Side-chain swaps in a minibinder against a Sporocytophaga response regulator domain

The target is a response regulatory domain-containing protein from Sporocytophaga, and the sequence used may be just one domain of it. Its site combines a helical face with a neighbouring loop and the start of another helix.

Target sequence: MKMNCVLLVDDDRVSNFITEKVLNGMGVTSMVTTAYDGKKGLDYIKYQCTDDLGTCPDLILLDINMPLIDGREFVDRYHKIPRQKESVIVVLSATELPDAEKAELRNAGVSEFLVKPLNADKINDIVQKYFVLEE

Starting binder, 64 residues: SYRALLEVLADFPDEDFAEFARLAHRSLLEKARAAGLLEELRPAIEQEMRDITRDRRAIQRARQ

Co-folded model of the target and the binder:
Amino acid sequence: MKMNCVLLVDDDRVSNFITEKVLNGMGVTSMVTTAYDGKKGLDYIKYQCTDDLGTCPDLILLDINMPLIDGREFVDRYHKIPRQKESVIVVLSATELPDAEKAELRNAGVSEFLVKPLNADKINDIVQKYFVLEE
Amino acid sequence: SYRALLEVLADFPDEDFAEFARLAHRSLLEKARAAGLLEELRPAIEQEMRDITRDRRAIQRARQ
């Protein structure tokens, strides 16, 4: 597998279902886990990233428009959690984000931005860029 | 967009699409209920689910 664990942080159950099926159908990750709000997503990182036993996410797919803890606050809090490895953070949105907002999120540590729904091509682009060993 | 969704759903096996359809239908009904509009919106929700099913199959046929 190119990845051991992918964490979906999104309150939309239909979106999570689509993304999980696409990921599993591609066979690119051993595990997909879901947090239905930002607090639970941060708790998952806190409890699962003290070691690297395959449950600390390689990739975080983060919905920007969550209630309570939005995507920017998630990213800021994520960087304050002690971790044994760094996750690639990809922000998801229903529509294309403005360039200024992308720039702010990238400065905060977001790697990529994708518009929902995810499909095999979009996920493959992430895998090729961040999870394929050269040579 | 609606077309982008259909393209993803067209790649699903029928059993995965059936599970998607059940979840989407329930989600739409729950949102309508929460808004106090369940009986008003139910026919439109049912039609949307039929449209998605029909349109997915049309994409699958066009790919053959």
């Amino acid at each position: 597998m190119k990845m051991n664990c992918v964490l979906l942080v999104d309150d939309d159950r239909v979106s999570n279902f689509i993304t999980e099926k696409v990921l599993n159908g591609m066979g690119v990750t051993s595990m997909v886990t879901t947090a239905y709000d930002g607090k639970k997503g941060l708790d998952y990182i806190k409890y699962q990233c003290t070691d690297d036993l395959g449950t600390c996410p390689d990739l975080i797919l983060l919905d920007i428009n969550m209630p309570l803890i939005d995507g920017r606050e998630f990213v800021d809090r994520y960087h304050k959690i002690p971790r044994q490895k760094e996750s690639v953070i990809v922000v998801l949105s229903a529509t294309e984000l403005p360039d200024a907002e992308k720039a702010e999120l990238r400065n905060a540590g977001v790697s990529e931005f994708l518009v929902k729904p995810l499909n095999a091509d979009k996920i493959n682009d992430i895998v090729q860029k961040y999870f394929v060993l050269e040579e | 967009s609606y077309r982008a969704l259909l393209e993803v759903l067209a790649d699903f096996p029928d059993e995965d699409f059936a599970e998607f359809a059940r979840l989407a239908h329930r989600s739409l009904l729950e949102k309508a209920r929460a808004a106090g509009l369940l009986e008003e919106l139910r026919p439109a929700i049912e039609q949307e689910m039929r449209d998605i099913t029909r349109d997915r199959r049309a994409i699958q046929r066009a790919r053959q």

On the target, the helical face carries Val14, Phe17, Ile18 and Lys21, the loop runs from Pro117 to Asn119, and Lys122 follows. The binder approached with its first two helices and the loop between them. All structures and binding outcomes here were predicted computationally, not measured. Each mutant was made from, and compared with, the best design up to that point, called the parent sequence.

Mutant 1. The first swap was alanine 24 to glutamine, in the binder's second helix, where alanine only grazed the target's Val14. The mutant ranked better and became the parent sequence. Glutamine also just brushed Val14, so the contacts did not explain the gain, though a polar side chain may suit the rim of the interface.

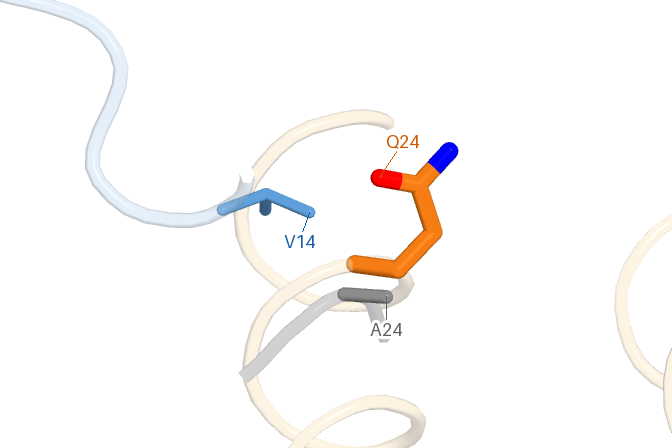
Alanine 24 to glutamine near the target's Val14, with the old side chain gray, the new one orange and target residues blue. Dashes in these pictures mark polar contacts in a single prediction; the discussion ignores those that don't recur across predictions.

Mutant 2. Glutamine 24, still at the edge of the target's Val14, was changed to leucine. This ranked worse, and glutamine stayed. Leucine rested against Val14, as did the binder's Leu23, so extra hydrophobic contact here was apparently not enough to help.

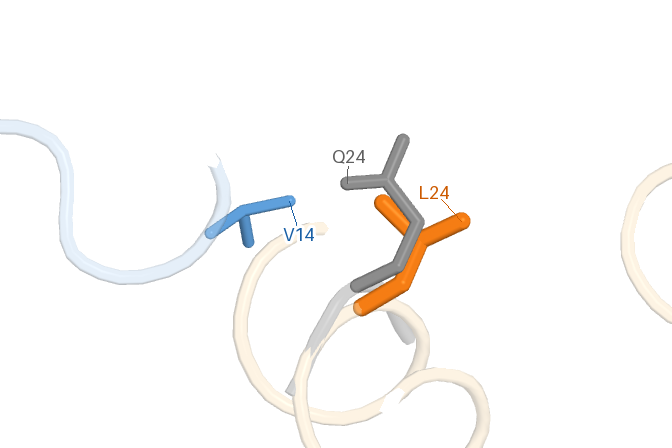
Glutamine 24 to leucine, with the target's Val14.

Mutant 3. Two swaps came together in the first helix: alanine 4 to glutamate and valine 8 to isoleucine. Alanine had touched the target's Pro117, and valine its Asn119. The calculation favored the pair, and both were carried forward. Glu4 kept Pro117 and formed a salt bridge with the target's Lys122, while the longer Ile8 reached Ile18 and Pro117 as well as Asn119. The binder's Phe12 lost touch with Ile18. Charge pairing and fuller packing were both plausible causes, but could not be separated.

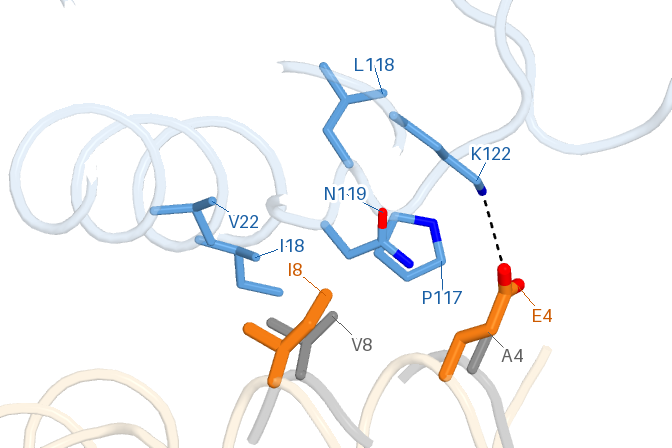
Alanine 4 to glutamate and valine 8 to isoleucine, with target residues including Ile18, Pro117, Asn119 and Lys122.

Mutant 4. This combined phenylalanine 12 to tyrosine, in the binder's loop, with glutamate 19 to phenylalanine, in the second helix. The old residues lay against the target's Lys21 and Phe17, respectively. By the model, the mutant was far less likely to bind, and it was dropped. It could not be placed reliably on the target, leaving open whether the added hydroxyl, the new ring or the lost charge mattered.

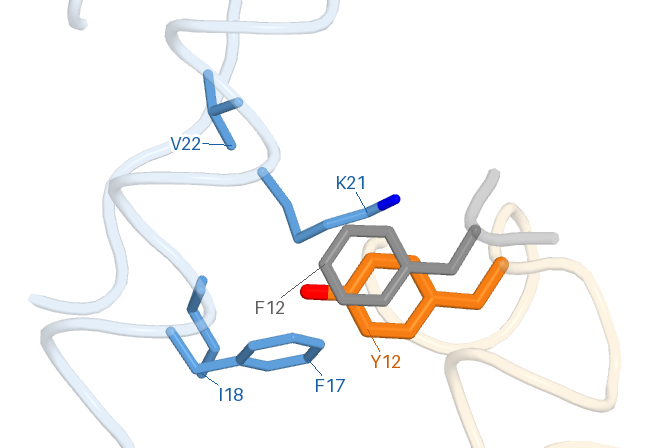
Phenylalanine 12 to tyrosine, with the target's Phe17, Ile18, Lys21 and Val22.

Mutant 5. Aspartate 14, a second-helix residue with no consistent target contact, became alanine. The ranking was essentially unchanged, and the parent sequence stood. Alanine did not engage the target either, suggesting that this charge mattered little.

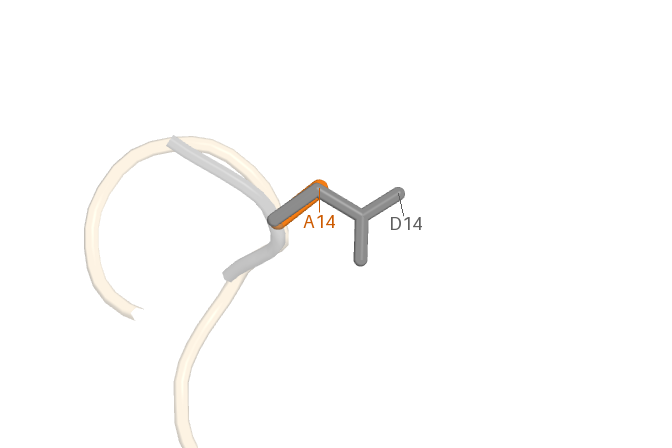
Aspartate 14 to alanine, with no target residue near enough to draw.

Mutant 6. Leucine 5 to phenylalanine was paired with glutamine 24 to valine. Leu5, in the first helix, had skimmed the target's Ile18 and Pro117, and Gln24 its Val14. The pair ranked far lower and was discarded. Both new side chains sat more firmly on those same partners, and the binder's Glu19 gained a salt bridge with the target's Lys21. These contacts did not account for the loss; a crowding ring or valine's poor fit to helices might have.

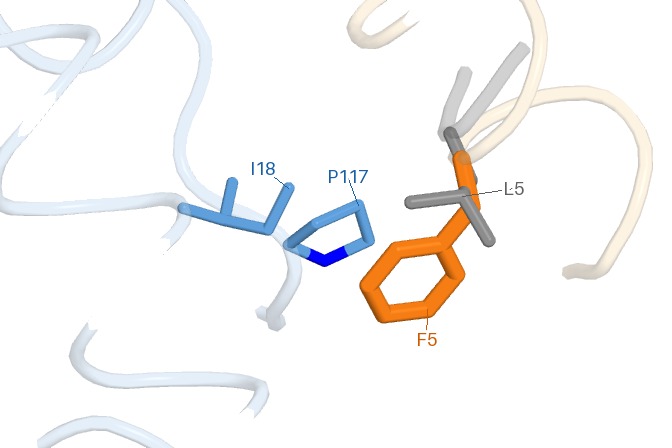
Leucine 5 to phenylalanine, with the target's Ile18 and Pro117.

Mutant 7. Next came histidine 25 to tyrosine, at a second-helix position that had no regular contact with the target. The swap was expected to help and joined the parent sequence. Tyrosine made no lasting contact either, so any benefit was presumably indirect, perhaps through the binder's own fold.

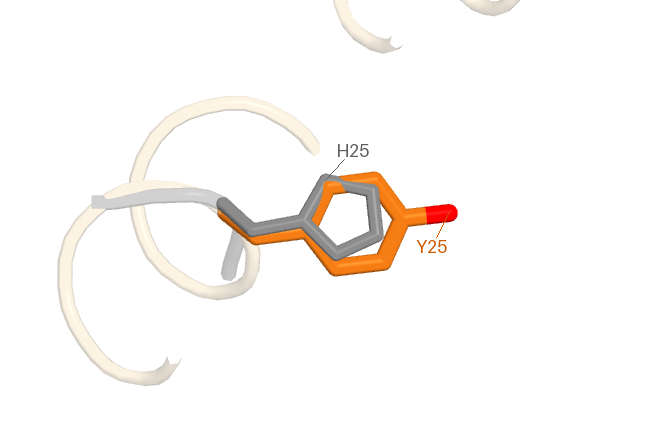
Histidine 25 to tyrosine, with no target residue close enough to show.

Mutant 8. Isoleucine 8, nestled among the target's Ile18, Pro117 and Asn119, was replaced by aspartate. The calculation strongly disfavored this, and isoleucine was kept. No dependable binding arrangement emerged, probably because a carboxylate is costly to bury against largely nonpolar neighbours.

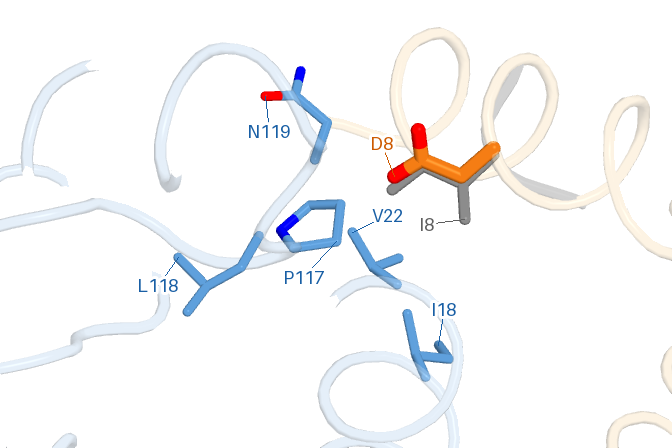
Isoleucine 8 to aspartate, overlaid on the parent's pose, with target residues including Ile18, Pro117 and Asn119.

Mutant 9. The swaps were glutamate 4 to aspartate and phenylalanine 12 to methionine. Glu4 had touched the target's Pro117 and paired with Lys122; Phe12 lay against Lys21 and, in this parent, Ile18 again. The mutant ranked much worse, and neither swap was kept. The shorter Asp4 lost the salt bridge and hardly reached Pro117, while Met12 contacted the target's Phe17, Ile18 and Lys21. Either the lost reach or the exchange of a rigid ring for a flexible chain could have been responsible.

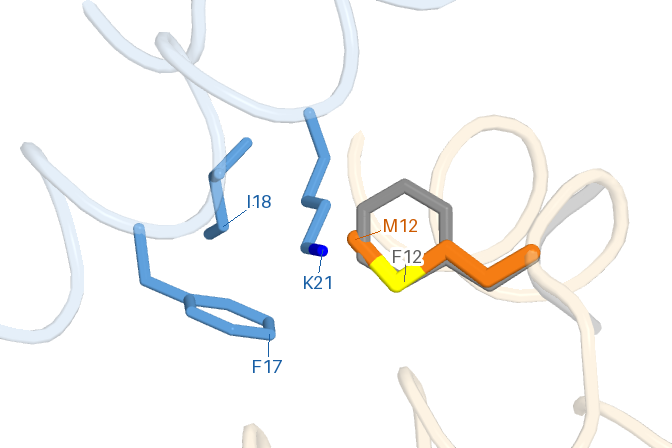
Phenylalanine 12 to methionine, with the target's Phe17, Ile18 and Lys21.

Mutant 10. Leucine 23, which leaned from the second helix onto the target's Phe17, became glutamine. This was expected to hurt badly, so leucine remained. Glutamine still met the ring, but its polar amide was probably a poor substitute for leucine's hydrocarbon surface.

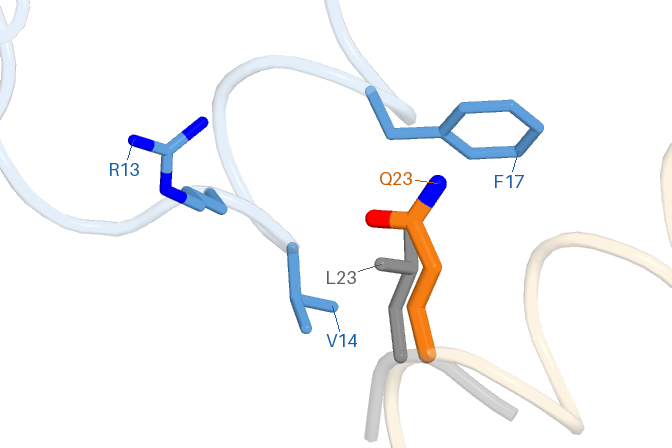
Leucine 23 to glutamine, with the target's Arg13, Val14 and Phe17.

Mutant 11. Phenylalanine 20 to leucine altered the second-helix residue spanning the target's Val14, Phe17 and Ile18. It ranked far lower and went no further. Leucine touched the same residues, which suggested that hydrophobicity alone was insufficient and that the ring's size and flat shape mattered.

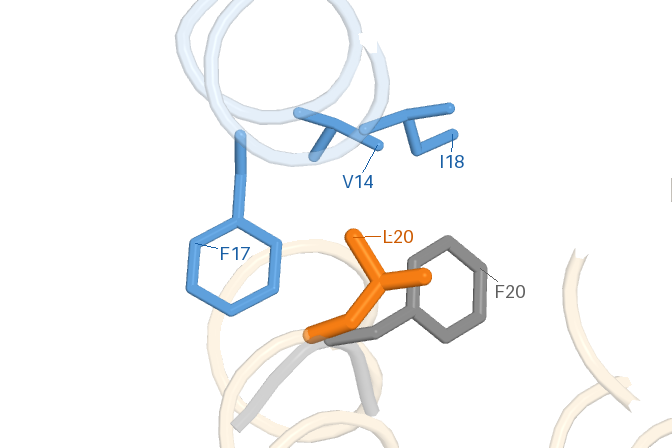
Phenylalanine 20 to leucine, with the target's Val14, Phe17 and Ile18.

Mutant 12. Aspartate 16, early in the second helix and salt-bridged to the target's Lys21, was changed to arginine. The model made binding much less likely, and aspartate stayed. The complex had no well-defined arrangement, plausibly because an attraction to the lysine had become a repulsion.

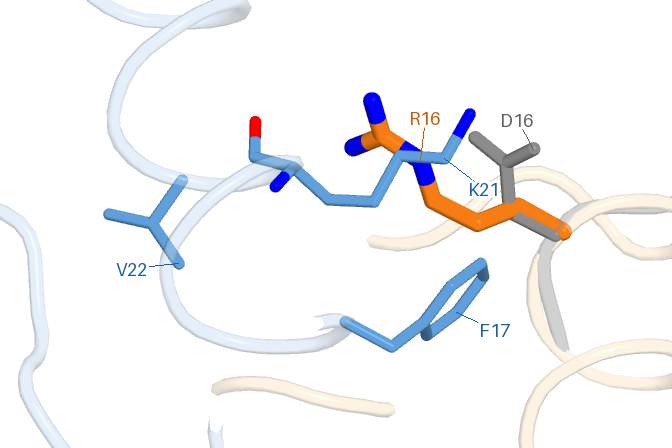
Aspartate 16 to arginine, overlaid on the parent's pose, with the target's Phe17, Lys21 and Val22.

Mutant 13. Isoleucine 8 to histidine accompanied aspartate 16 to tryptophan. Ile8 had sat among the target's Ile18, Pro117 and Asn119, and Asp16 had paired with Lys21. Ranking far worse, the mutant was set aside. Its position on the target was uncertain; a polar ring in the nonpolar niche, a bulky ring replacing the salt bridge, or both may have been the cause.

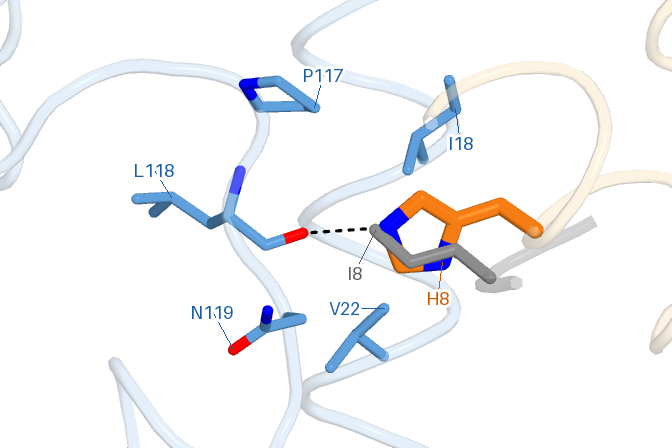
Isoleucine 8 to histidine, with target residues including Ile18, Pro117 and Asn119.

Mutant 14. Glutamate 19, lying along the target's Phe17, became methionine. The calculation disfavored the swap, and it was not adopted. Methionine preserved the ring contact, so the loss may have reflected removal of a negative charge near the target's Lys21, although the parent had no salt bridge from this position.

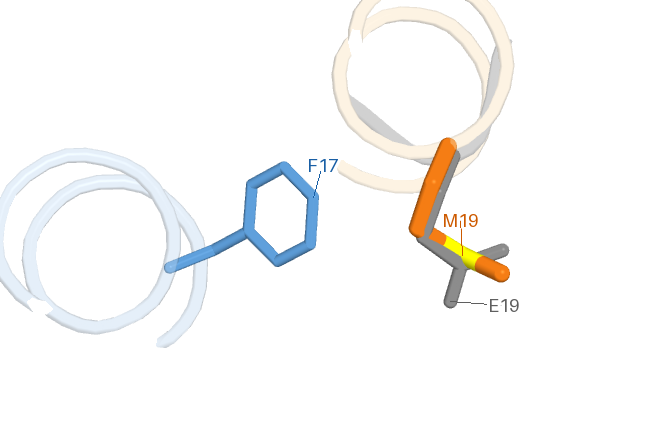
Glutamate 19 to methionine, with the target's Phe17.

Mutant 15. Aspartate 16 to serine and glutamate 19 to glycine changed the residues facing the target's Lys21 and Phe17, respectively. Together they ranked much lower and were rejected. The model found no convincing placement. Both negative charges had gone, and glycine tends to loosen helices, but the individual costs were unknown.

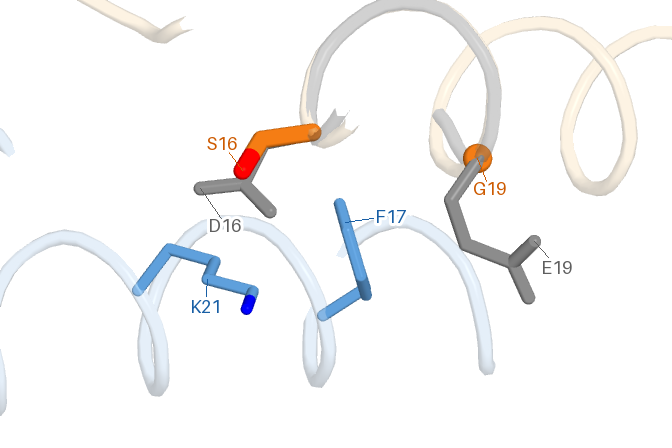
Aspartate 16 to serine and glutamate 19 to glycine, overlaid on the parent's pose, with the target's Phe17 and Lys21.

Mutant 16. Glutamate 19, against the target's Phe17, was swapped for arginine. A large loss in predicted binding followed, and glutamate was retained. Arginine still touched the ring. With neutral methionine disfavored and positive arginine more so, charge near the target's Lys21 seemed the likeliest explanation.

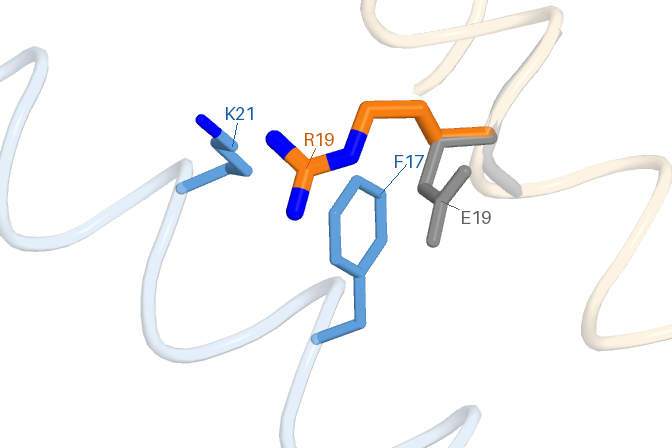
Glutamate 19 to arginine, with the target's Phe17 and Lys21.

Mutant 17. This joined aspartate 16 to glutamine with glutamine 24 to isoleucine, altering the partner of the target's Lys21 and the light contact with its Val14. The combination was heavily disfavored and left behind. No trustworthy complex was obtained. Losing the salt bridge and making the rim hydrophobic could each have contributed.

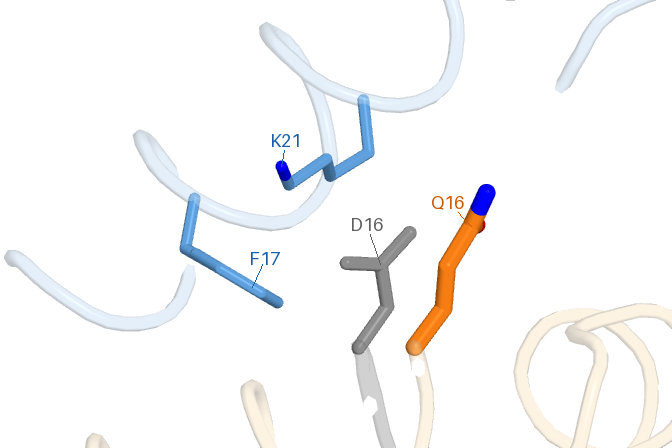
Aspartate 16 to glutamine, with the target's Phe17 and Lys21.

Mutant 18. Aspartate 16, paired with the target's Lys21, became isoleucine. It ranked worse, leaving the parent sequence unchanged. Ile16 lay against the target's Phe17 and Lys21, and the binder's Phe12 reached Val22. The new packing apparently did not make up for the missing salt bridge.

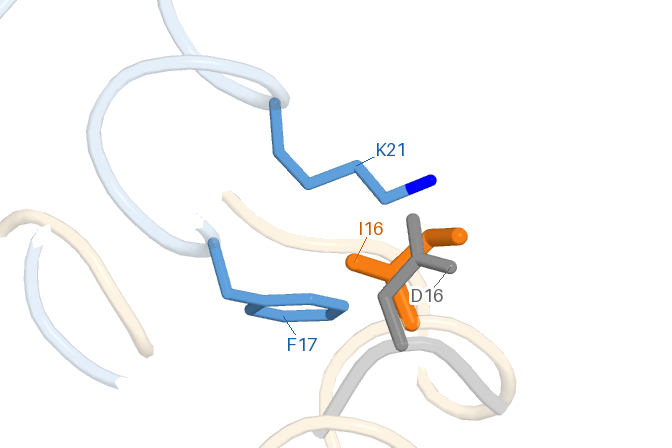
Aspartate 16 to isoleucine, with the target's Phe17 and Lys21.

The best design was mutant 7, carrying Glu4, Ile8, Gln24 and Tyr25. It ranked far better than the start, with a confidently predicted interface.

Final binder: SYRELLEILADFPDEDFAEFARLQYRSLLEKARAAGLLEELRPAIEQEMRDITRDRRAIQRARQ

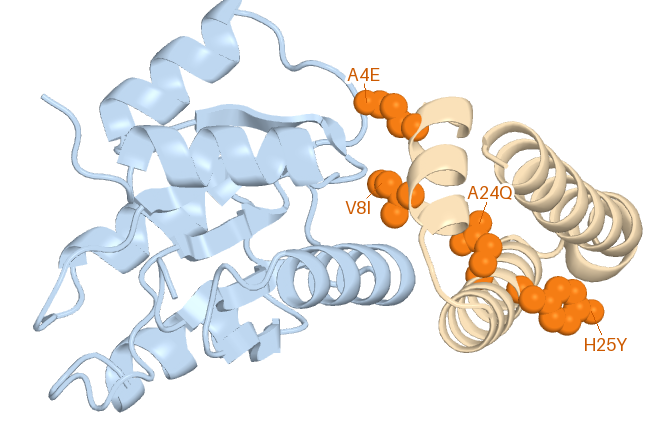
The final complex, with the target pale blue, the binder pale orange and side chains that differ from the start as orange spheres.

For this target, the predictions favored a hydrophobic centre flanked by acidic side chains. The centre wanted the binder's aromatic Phe20 across the target's Val14, Phe17 and Ile18, aliphatic Leu23 on Phe17, and Ile8 between Ile18 and the Pro117 loop. The binder's Phe12 covered Ile18 and Lys21, though it was never changed alone.

Around that centre, the calculation preferred Asp16 paired with the target's Lys21 and Glu19 beside its Phe17. Glu4 was long enough to reach Lys122, although its contribution was never isolated. Gln24 at the rim and Tyr25 away from the target were favored for reasons the contacts did not reveal.

The predictions argued against polar or charged replacements at binder positions 8 and 23, a smaller side chain at 20, hydrophobic residues at 24, and removing or reversing the charge at 16 or 19. Additional contact alone was no guarantee of better predicted binding.